# Side-chain requirements of a nanobody directed at a DUF4279 protein

The surface covered by the nanobody consisted mainly of β-strands and adjoining loops of a DUF4279 domain-containing protein from Burkholderiaceae, and it mixed aromatic, polar and charged side chains. All structures and outcomes described here were computed, and none was tested experimentally.

Target sequence: MTNHPLAYATFHVMGNAVVPMFWTEYFSLSPDTAIAKGEPFVTPSGRLAGPGRVGLWGSSSKRFIHSNDLTPHLRFLVQRLNLARVDLPQVVAEKEVKLRFFCYWNTRSGDRVTDIPQDIRTMMEALGGTIEIDEYRD

Starting nanobody: QVQLAESGGGLVQPGGSLRLSCSASGGSGGIFMMGWYRQAPGKQRELVASIFSFFGGDTNYADSVKGRFTISRDNVEKRVYLEMNNLKPEDTAVYYCNADLDDGDYWGQGTQVTVSS

Co-folded model of the target and the binder:
Amino acid sequence: MTNHPLAYATFHVMGNAVVPMFWTEYFSLSPDTAIAKGEPFVTPSGRLAGPGRVGLWGSSSKRFIHSNDLTPHLRFLVQRLNLARVDLPQVVAEKEVKLRFFCYWNTRSGDRVTDIPQDIRTMMEALGGTIEIDEYRD
Amino acid sequence: QVQLAESGGGLVQPGGSLRLSCSASGGSGGIFMMGWYRQAPGKQRELVASIFSFFGGDTNYADSVKGRFTISRDNVEKRVYLEMNNLKPEDTAVYYCNADLDDGDYWGQGTQVTVSS
């Protein structure tokens, strides 16, 4: 069992207007994290927390991709969620949400450089979304 | 095995300030949430403040501390802080650091905060 990844990614739909069930149905995929603003939610450890101040629908690559580089994780999420679908920019605008890749990155002693593919950066920019690095060091 | 260590507690007069610090050591993977809880004698442990890594450091506070307490974090150094201002006798409690990860939640040993004249 692998307990010490150095990289993984989570795709987020976030904002005050997130209705997690809509995104579960839209992507046909149950999320790892589902927060509706103002409602209690379940943390990764299984603990009830909240209320949420901002809504979130999140789907992680962690359980599926075991690379210590970001590219395989990001490619997996793009394919799994079919993020190239043509209607996504309009749905994002209509639902008033923001998209994000939230990337766990352990740089160890500062000697690792993130490997985010340019085509994925371009896709996220076109969606008005972001790619954020959550950096940790050993 | 994540270990949490609190510091900064103590005795302070009403209206005073304290800064709690918590350091995390060990473990691997992203920390979903860090926070501070408190427990007064005869009461259940209650959330004081929490901070999420996902939301660019979005925070949540108990109503009783809003405007007086500020939580912050440093992920690179794996630390979380609680700045407590305008302290009141009802803030007297043992304060516990908490971190929530996908392999479990972790708690510090607690640090006593006493607000008394």
């Amino acid at each position: 069992m692998t307990n010490h990844p150095l990289a993984y990614a989570t795709f987020h739909v976030m904002g005050n207007a997130v209705v997690p069930m809509f995104w579960t149905e839209y992507f046909s995929l149950s999320p790892d994290t589902a927060i509706a603003k103002g409602e209690p939610f379940v943390t990764p450890s299984g603990r009830l927390a909240g209320p949420g101040r901002v809504g979130l629908w999140g789907s992680s690559s962690k359980r599926f991709i075991h690379s210590n580089d970001l590219t395989p994780h990001l490619r997996f999420l793009v394919q799994r969620l079919n993020l190239a679908r043509v209607d996504l920019p309009q749905v994002v605008a209509e639902k008033e949400v923001k998209l994000r890749f939230f990337c766990y990155w352990n740089t160890r002693s500062g000697d690792r450089v993130t490997d985010i593919p340019q085509d994925i950066r371009t896709m996220m920019e076109a969606l008005g979304g972001t790619i954020e690095i959550d950096e940790y060091r050993d | 095995q994540v270990q949490l260590a609190e510091s900064g507690g103590g005795l302070v007069q009403p209206g005073g300030s304290l800064r709690l610090s918590c350091s995390a050591s060990g473990g691997s993977g992203g920390i979903f949430m860090m926070g501070w809880y408190r427990q007064a004698p005869g009461k259940q442990r209650e959330l004081v403040a929490s901070i999420f890594s996902f939301f660019g450091g979005d925070t949540n506070y108990a109503d009783s501390v809003k405007g007086r307490f500020t939580i912050s974090r440093d992920n690179v150094e794996k630390r979380v802080y609680l700045e407590m201002n305008n302290l009141k006798p009802e803030d007297t409690a043992v304060y516990y650091c908490n971190a929530d990860l996908d392999d479990g939640d972790y708690w510090g040993q607690g640090t006593q905060v006493t607000v008394s004249s």

Residues are numbered sequentially along each chain, without an antibody numbering scheme. Each step introduced several nanobody mutations together into the running best, which at first was the starting design.

## CDR1 and the charged contacts

In the first step, the predicted effect of G30Y and N98Y on affinity was detrimental. In CDR1, Tyr30 kept its backbone hydrogen bond to the target's Tyr8 and reached Phe102. In CDR3, Tyr98 merely rested against the target's Arg47, to which Asn98 had hydrogen-bonded. Binder Asp58 and Asp100 also lost their salt bridges, suggesting that added bulk disturbed the polar contacts.

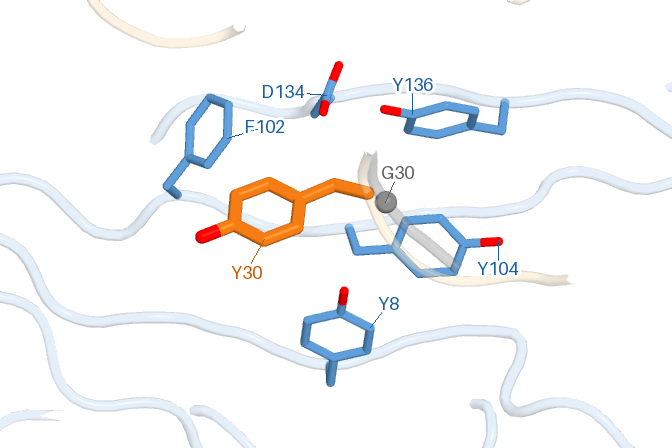
G30Y beside target Tyr8 and Phe102, with the old side chain gray, the new one orange and target residues blue. Throughout, dashed lines are the polar contacts of just the one model drawn; some don't hold up in repeat predictions, and the text doesn't count them.

The S28V, D58Y and L101A mutations were predicted to spare affinity. Val28 gave up serine's hydrogen bond to the target's Asn3, while Tyr58 in CDR2 lay against the target's Arg53 without the former salt bridge. Leu101 had been peripheral. Neither polar contact appeared essential.

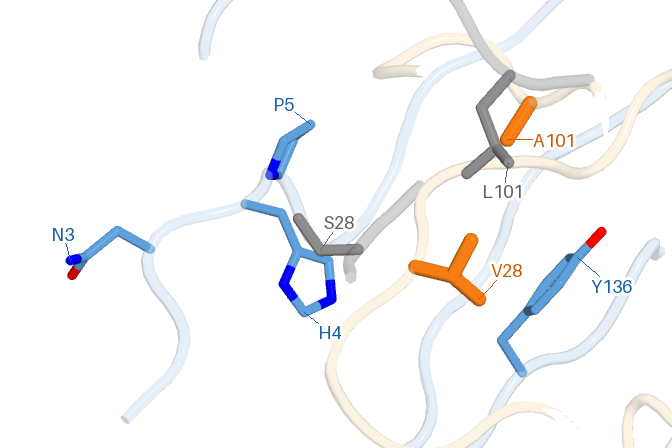
S28V and L101A, with target Asn3, His4 and Pro5.

Versus the running best, the S28T, G30R and F52Y variant was predicted to bind equally well. Thr28 made no lasting contact, whereas Arg30 lay among the target's Tyr8, Tyr104 and Tyr136. In CDR2, Tyr52 met the target's Phe41 as phenylalanine had. Gains and losses may have cancelled.

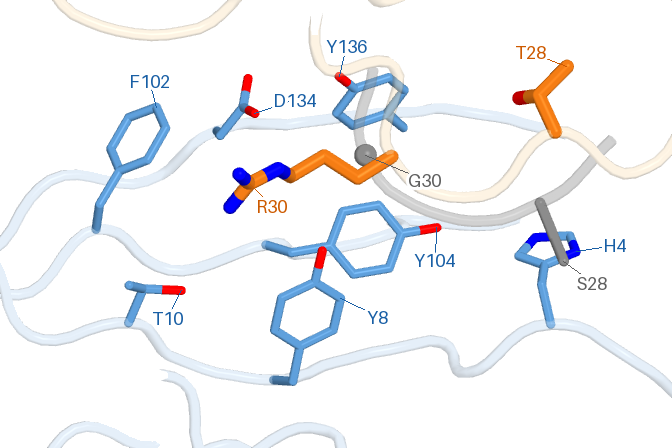
G30R and S28T, with target His4, Tyr8, Tyr104 and Tyr136.

I31W and D100S produced equivalent modelled binding. Trp31 preserved isoleucine's contacts with the target's Tyr136. Ser100 surrendered aspartate's hydrogen bonds to the target's Thr43 and Ser45 and its salt bridge to Arg47, but binder Asp105 picked up Ser45, perhaps compensating.

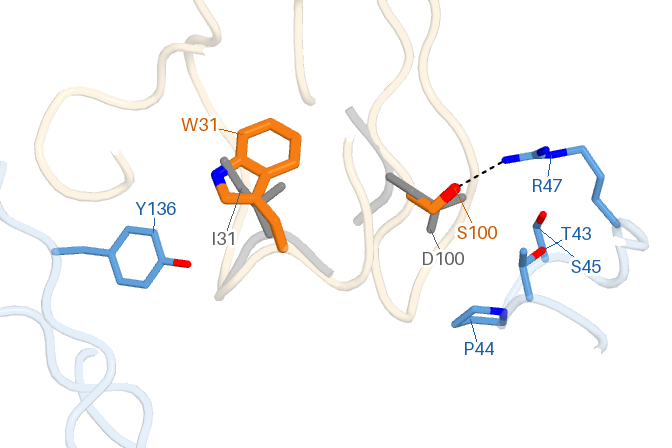
D100S and I31W, with target Thr43, Ser45, Arg47 and Tyr136.

G30D, D100Y and D102Q were predicted to be severely detrimental to binding. They removed the acids facing the target's Arg47 and Lys62 and placed another near Tyr8. No reliable complex emerged, so the new contacts could not be assessed.

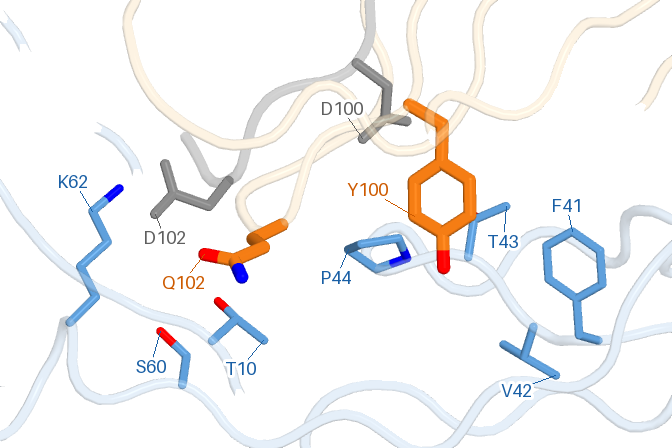
D100Y and D102Q, with target Thr43, Pro44 and Lys62.

## CDR2 and the flanking loops

With F52Y and S53G, the nanobody was expected to bind more readily, and it became the running best. Tyr52 still lay on the target's Phe41, Gly53 remained marginal, and binder Met33 gained contact with the target's Ala49. These small differences did not clearly explain the result, although glycine may have eased the loop's fit.

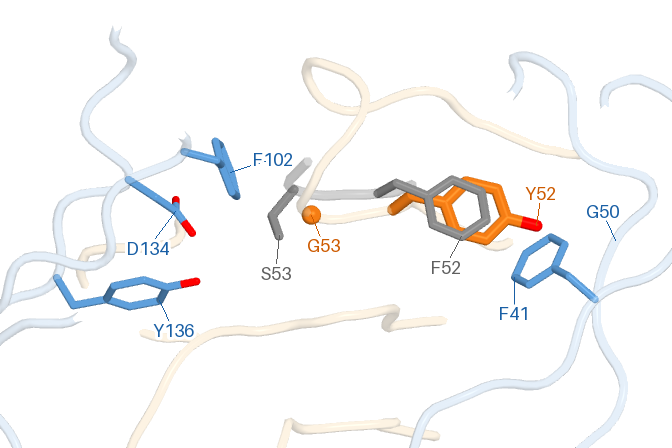
F52Y and S53G, with target Phe41, Phe102 and Asp134.

The predicted effect of G29Q and D100Y was strongly detrimental, and no dependable binding position was found. Gly29 had only grazed the target, whereas Asp100 had sat against its Thr43. This second setback involving Tyr100 suggested that a ring was too bulky there, although it was never tested alone.

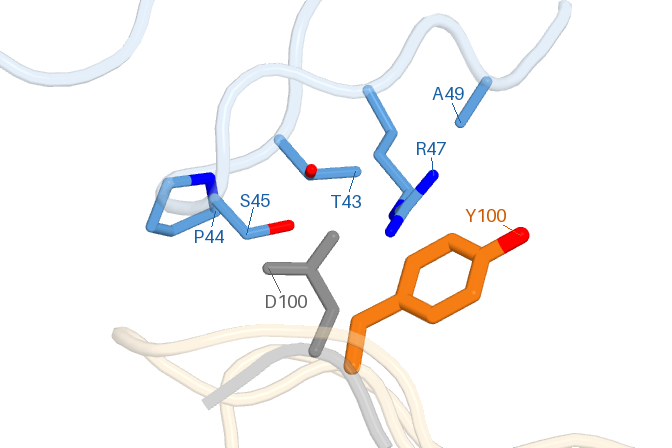
D100Y, with target Thr43, Ser45 and Arg47.

The F54V and T59Y mutations spared predicted affinity. Val54 exchanged packing on the target's Ile35 and Leu56 for contact with Phe102 and a backbone hydrogen bond to Arg100. Position 59 bonded to the target's Arg53 through its backbone, which plausibly made the side chain unimportant.

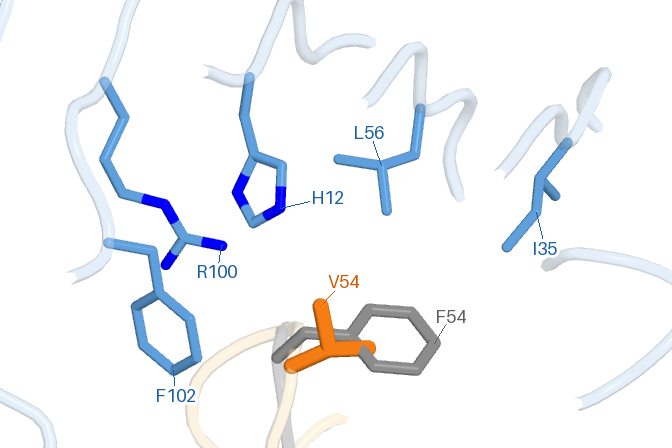
F54V, with target Ile35, Leu56, Arg100 and Phe102.

Against the running best, the S28Y, D102I and G104H variant was predicted to be the weaker binder. Tyr28 moved from the target's His4 to Tyr104 and Tyr136, and binder Ile31 stopped packing on the latter. Ile102 could neither hydrogen-bond to the target's Tyr8 nor pair with Lys62, while His104 stayed peripheral. Either loss might have contributed.

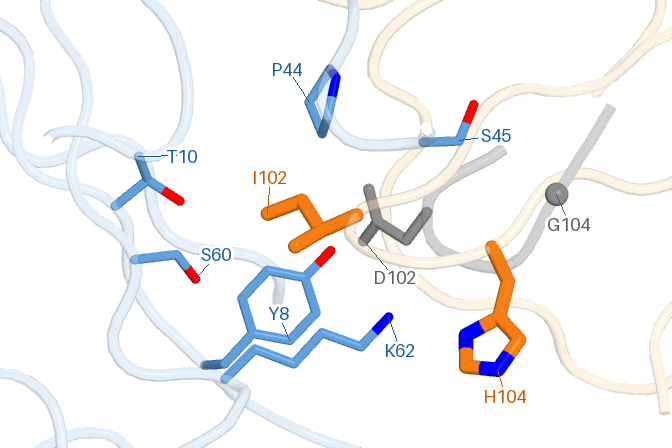
D102I and G104H, with target Tyr8, Ser45 and Lys62.

F55I and D102W gave equivalent computed binding. Ile55 retained the target's Val54 but lost Leu56. Trp102 forfeited the salt bridge yet still hydrogen-bonded to the target's Tyr8 and reached Pro44, so charge appeared replaceable here.

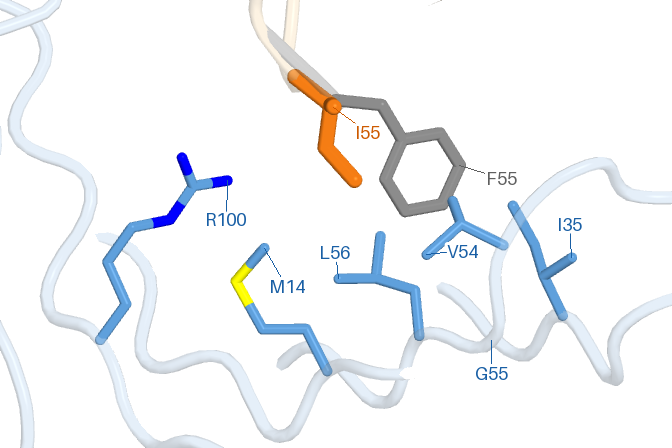
F55I, with target Val54 and Leu56.

## The target's N-terminal segment and the Thr43 region

S28T, G29F and D58Y were predicted to benefit binding and were carried forward. Where glycine had offered almost nothing, Phe29 packed against the target's Pro5 through Tyr8, Tyr104, Trp105 and Tyr136, a largely aromatic patch well suited to a ring. Thr28 was marginal, and Tyr58 covered the target's Arg53 and Val54. Binder Tyr52 gained a hydrogen bond to the Arg53 backbone, and Gly30 replaced Ile31 in bonding to Tyr136. Phe29 was the likeliest contributor, though it was not isolated.

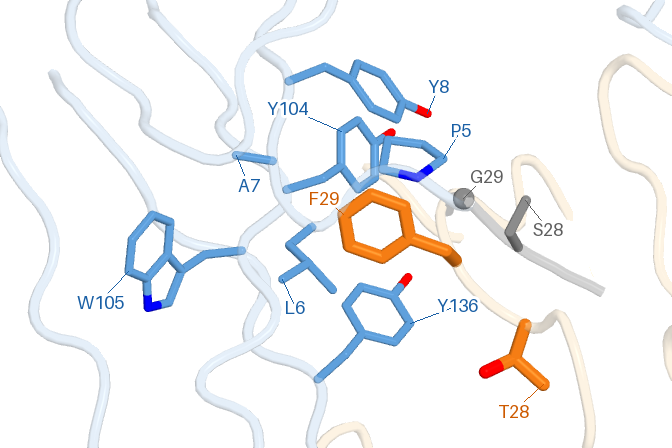
G29F and S28T, with target Pro5, Tyr8, Tyr104, Trp105 and Tyr136.

Carrying F55L and D100G, the nanobody was expected to bind far less readily. Leu55 shifted from the target's Met14 to Val54 and Leu56, and Gly100 lost aspartate's hold on Thr43, Ser45 and Arg47. Binder Phe29 also lost part of its packing. Glycine may have left CDR3 too flexible.

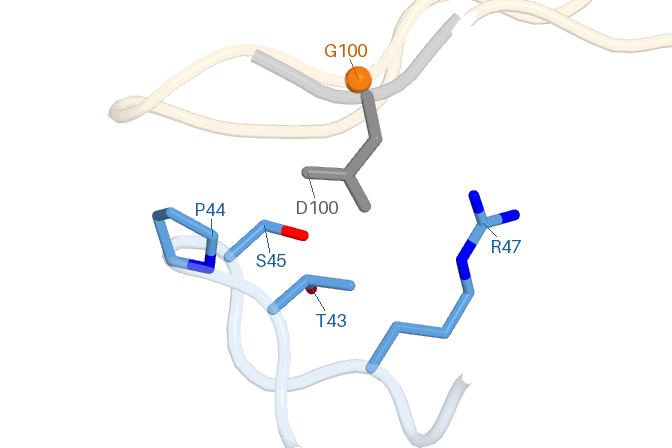
D100G, with target Thr43, Ser45 and Arg47.

The predicted effect of I31L, Y58Q and D102Y was strongly detrimental. Leu31 was as marginal as isoleucine had become, Gln58 lost the target's Val54, and Tyr102 traded the Lys62 salt bridge for Pro44. Binder Phe29 withdrew from the target's Leu6, Ala7 and Tyr8, which may have mattered more, since Trp102 had been tolerated.

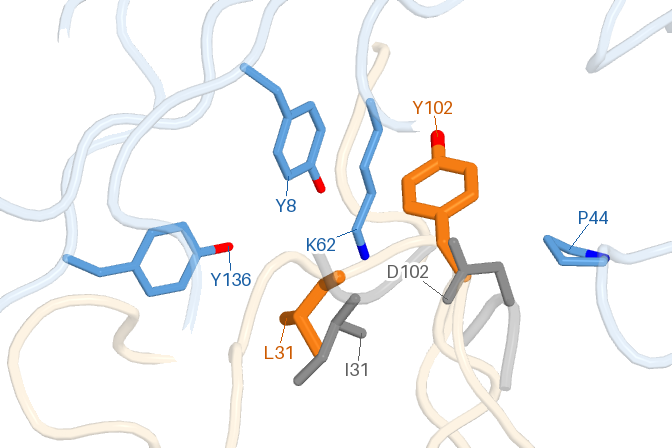
D102Y and I31L, with target Pro44, Lys62 and Tyr136.

The F55G and D100A mutations boosted predicted affinity and entered the running best. Gly55 vacated the target's Met14, which binder Phe54 took over, and Ile31 regained the target's Tyr136. Ala100 kept only the packing on the target's Thr43. Its methyl group may have supplied the contact and restraint that glycine lacked, although position 55 also differed between those variants.

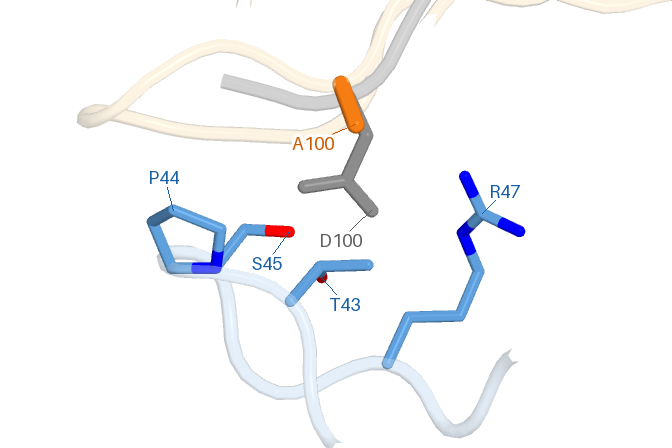
D100A, with target Thr43, Ser45 and Arg47.

## The aromatic contacts of CDR1 and CDR2

Versus the running best, the F29L and D105E variant was predicted to be the weaker binder. Of phenylalanine's broad patch on the target, Leu29 retained only Pro5, whereas Glu105 reproduced aspartate's bonds to Ser45 and Arg47. Binder Phe54 also lost contacts, but the missing ring seemed the likelier cause.

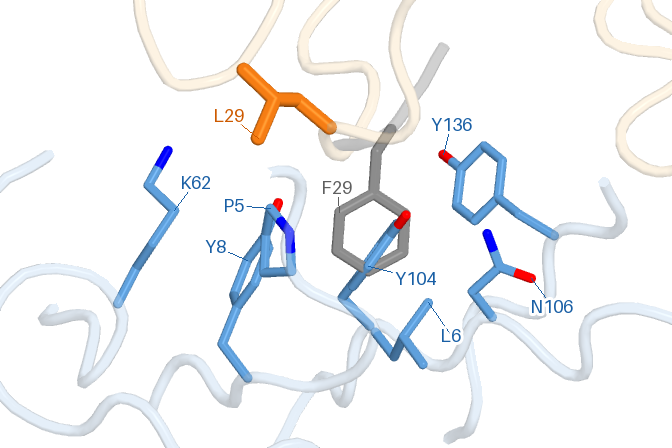
F29L, with target Pro5, Tyr8, Tyr104 and Tyr136.

T28I, F32N and G104Y produced much looser modelled binding, without a credible complex. Thr28 and Gly104 had been peripheral, but Phe32 had nestled among the target's Thr33, Phe41, Thr43 and Pro44. A small polar amide probably could not replace that ring.

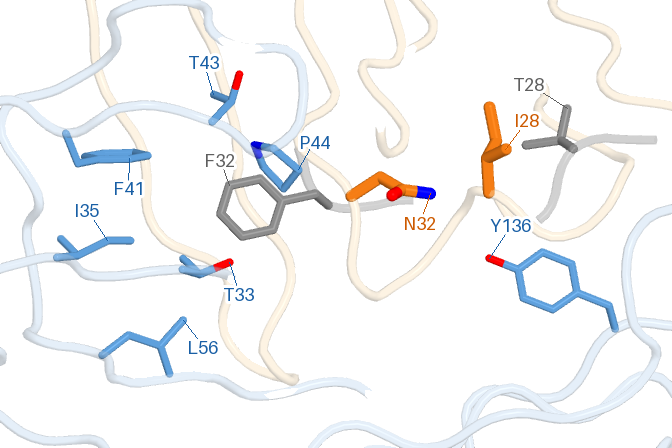
F32N and T28I, with target Thr33, Phe41, Thr43 and Pro44.

G30S and Y52F were predicted to be severely detrimental to binding. Ser30 turned to the target's Tyr8, and both it and binder Ile31 lost their backbone bonds to Tyr136. Phe52, lacking a hydroxyl, kept the target's Phe41 and met Ile35 but relinquished Arg53 and Val54. Either mutation could have been responsible.

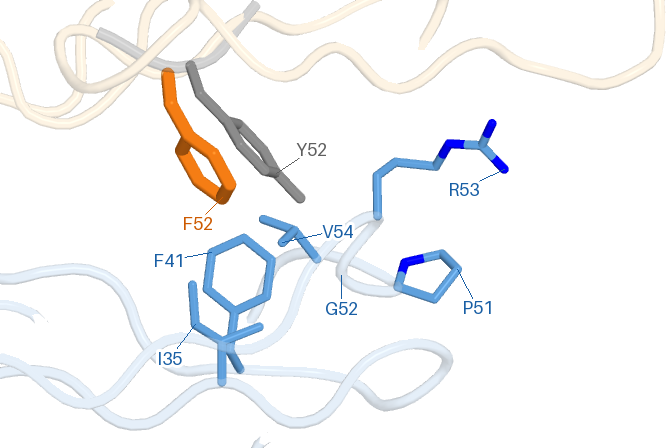
Y52F, with target Ile35, Phe41, Arg53 and Val54.

With G30E, Y52L and D102E, the nanobody was expected to bind far less readily, and it shifted on the target. Glu30 left the target's Tyr136 for Tyr8 and Lys62, while Glu102 moved from those two to Arg63. Leu52 retained only the target's Phe41. The new salt bridges apparently could not offset the lost hydrogen bonds and Phe29 packing.

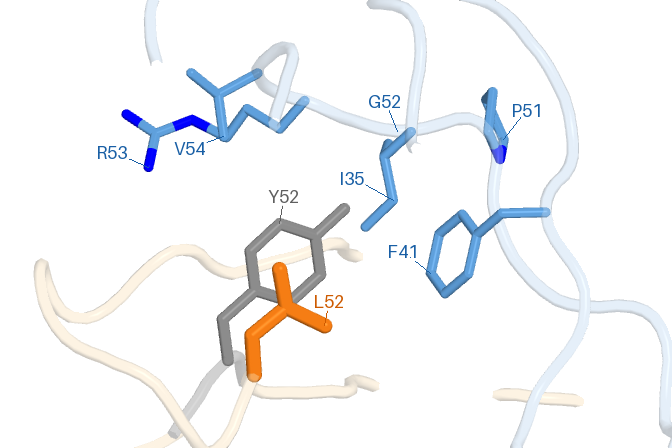
Y52L, with target Phe41, Arg53 and Val54.

## Requirements of the target surface

The best design combined S28T, G29F, F52Y, S53G, F55G, D58Y and D100A. It was predicted to bind far better than the starting nanobody, with a confidently modelled interface.

Final nanobody: QVQLAESGGGLVQPGGSLRLSCSASGGTFGIFMMGWYRQAPGKQRELVASIYGFGGGYTNYADSVKGRFTISRDNVEKRVYLEMNNLKPEDTAVYYCNAALDDGDYWGQGTQVTVSS

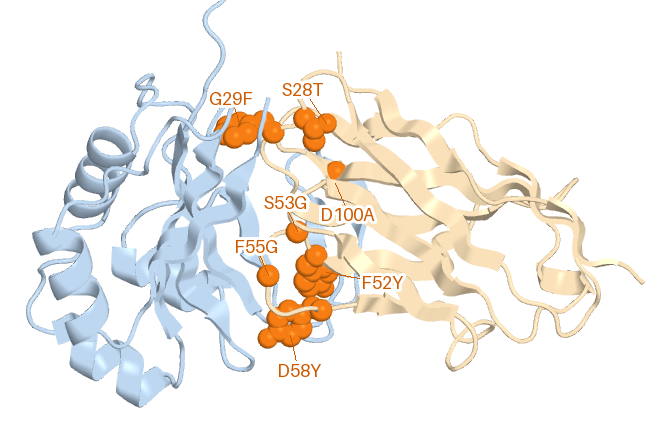
The final complex, with the target pale blue, the nanobody pale orange and mutated side chains as orange spheres.

The predictions favored an aromatic core. Binder Phe29 filled the patch around the target's Tyr8, Tyr104 and Tyr136, while Phe32 and Tyr52 met its Phe41. Tyr52 also hydrogen-bonded to the target's Arg53 backbone, and Tyr58 covered Arg53 and Val54. Binder Phe54 occupied the hydrophobic surface at Met14, Leu56 and Phe102, although valine had been tolerated earlier.

Small residues were favored between these rings: glycine at binder positions 30, 53 and 55, and alanine at 100. Polar groups completed the interface, with binder Tyr37, Asn98 and Asp105 engaging the target's Arg47, Asp102 its Tyr8 and Lys62, and Lys78 its Asp134.

Because mutations were always combined, the cautions remained inferences. The predictions argued against removing the rings at binder positions 29 and 32, replacing Tyr52 or Gly30 once Phe29 was present, and placing tyrosine at 98 or either tyrosine or glycine at 100.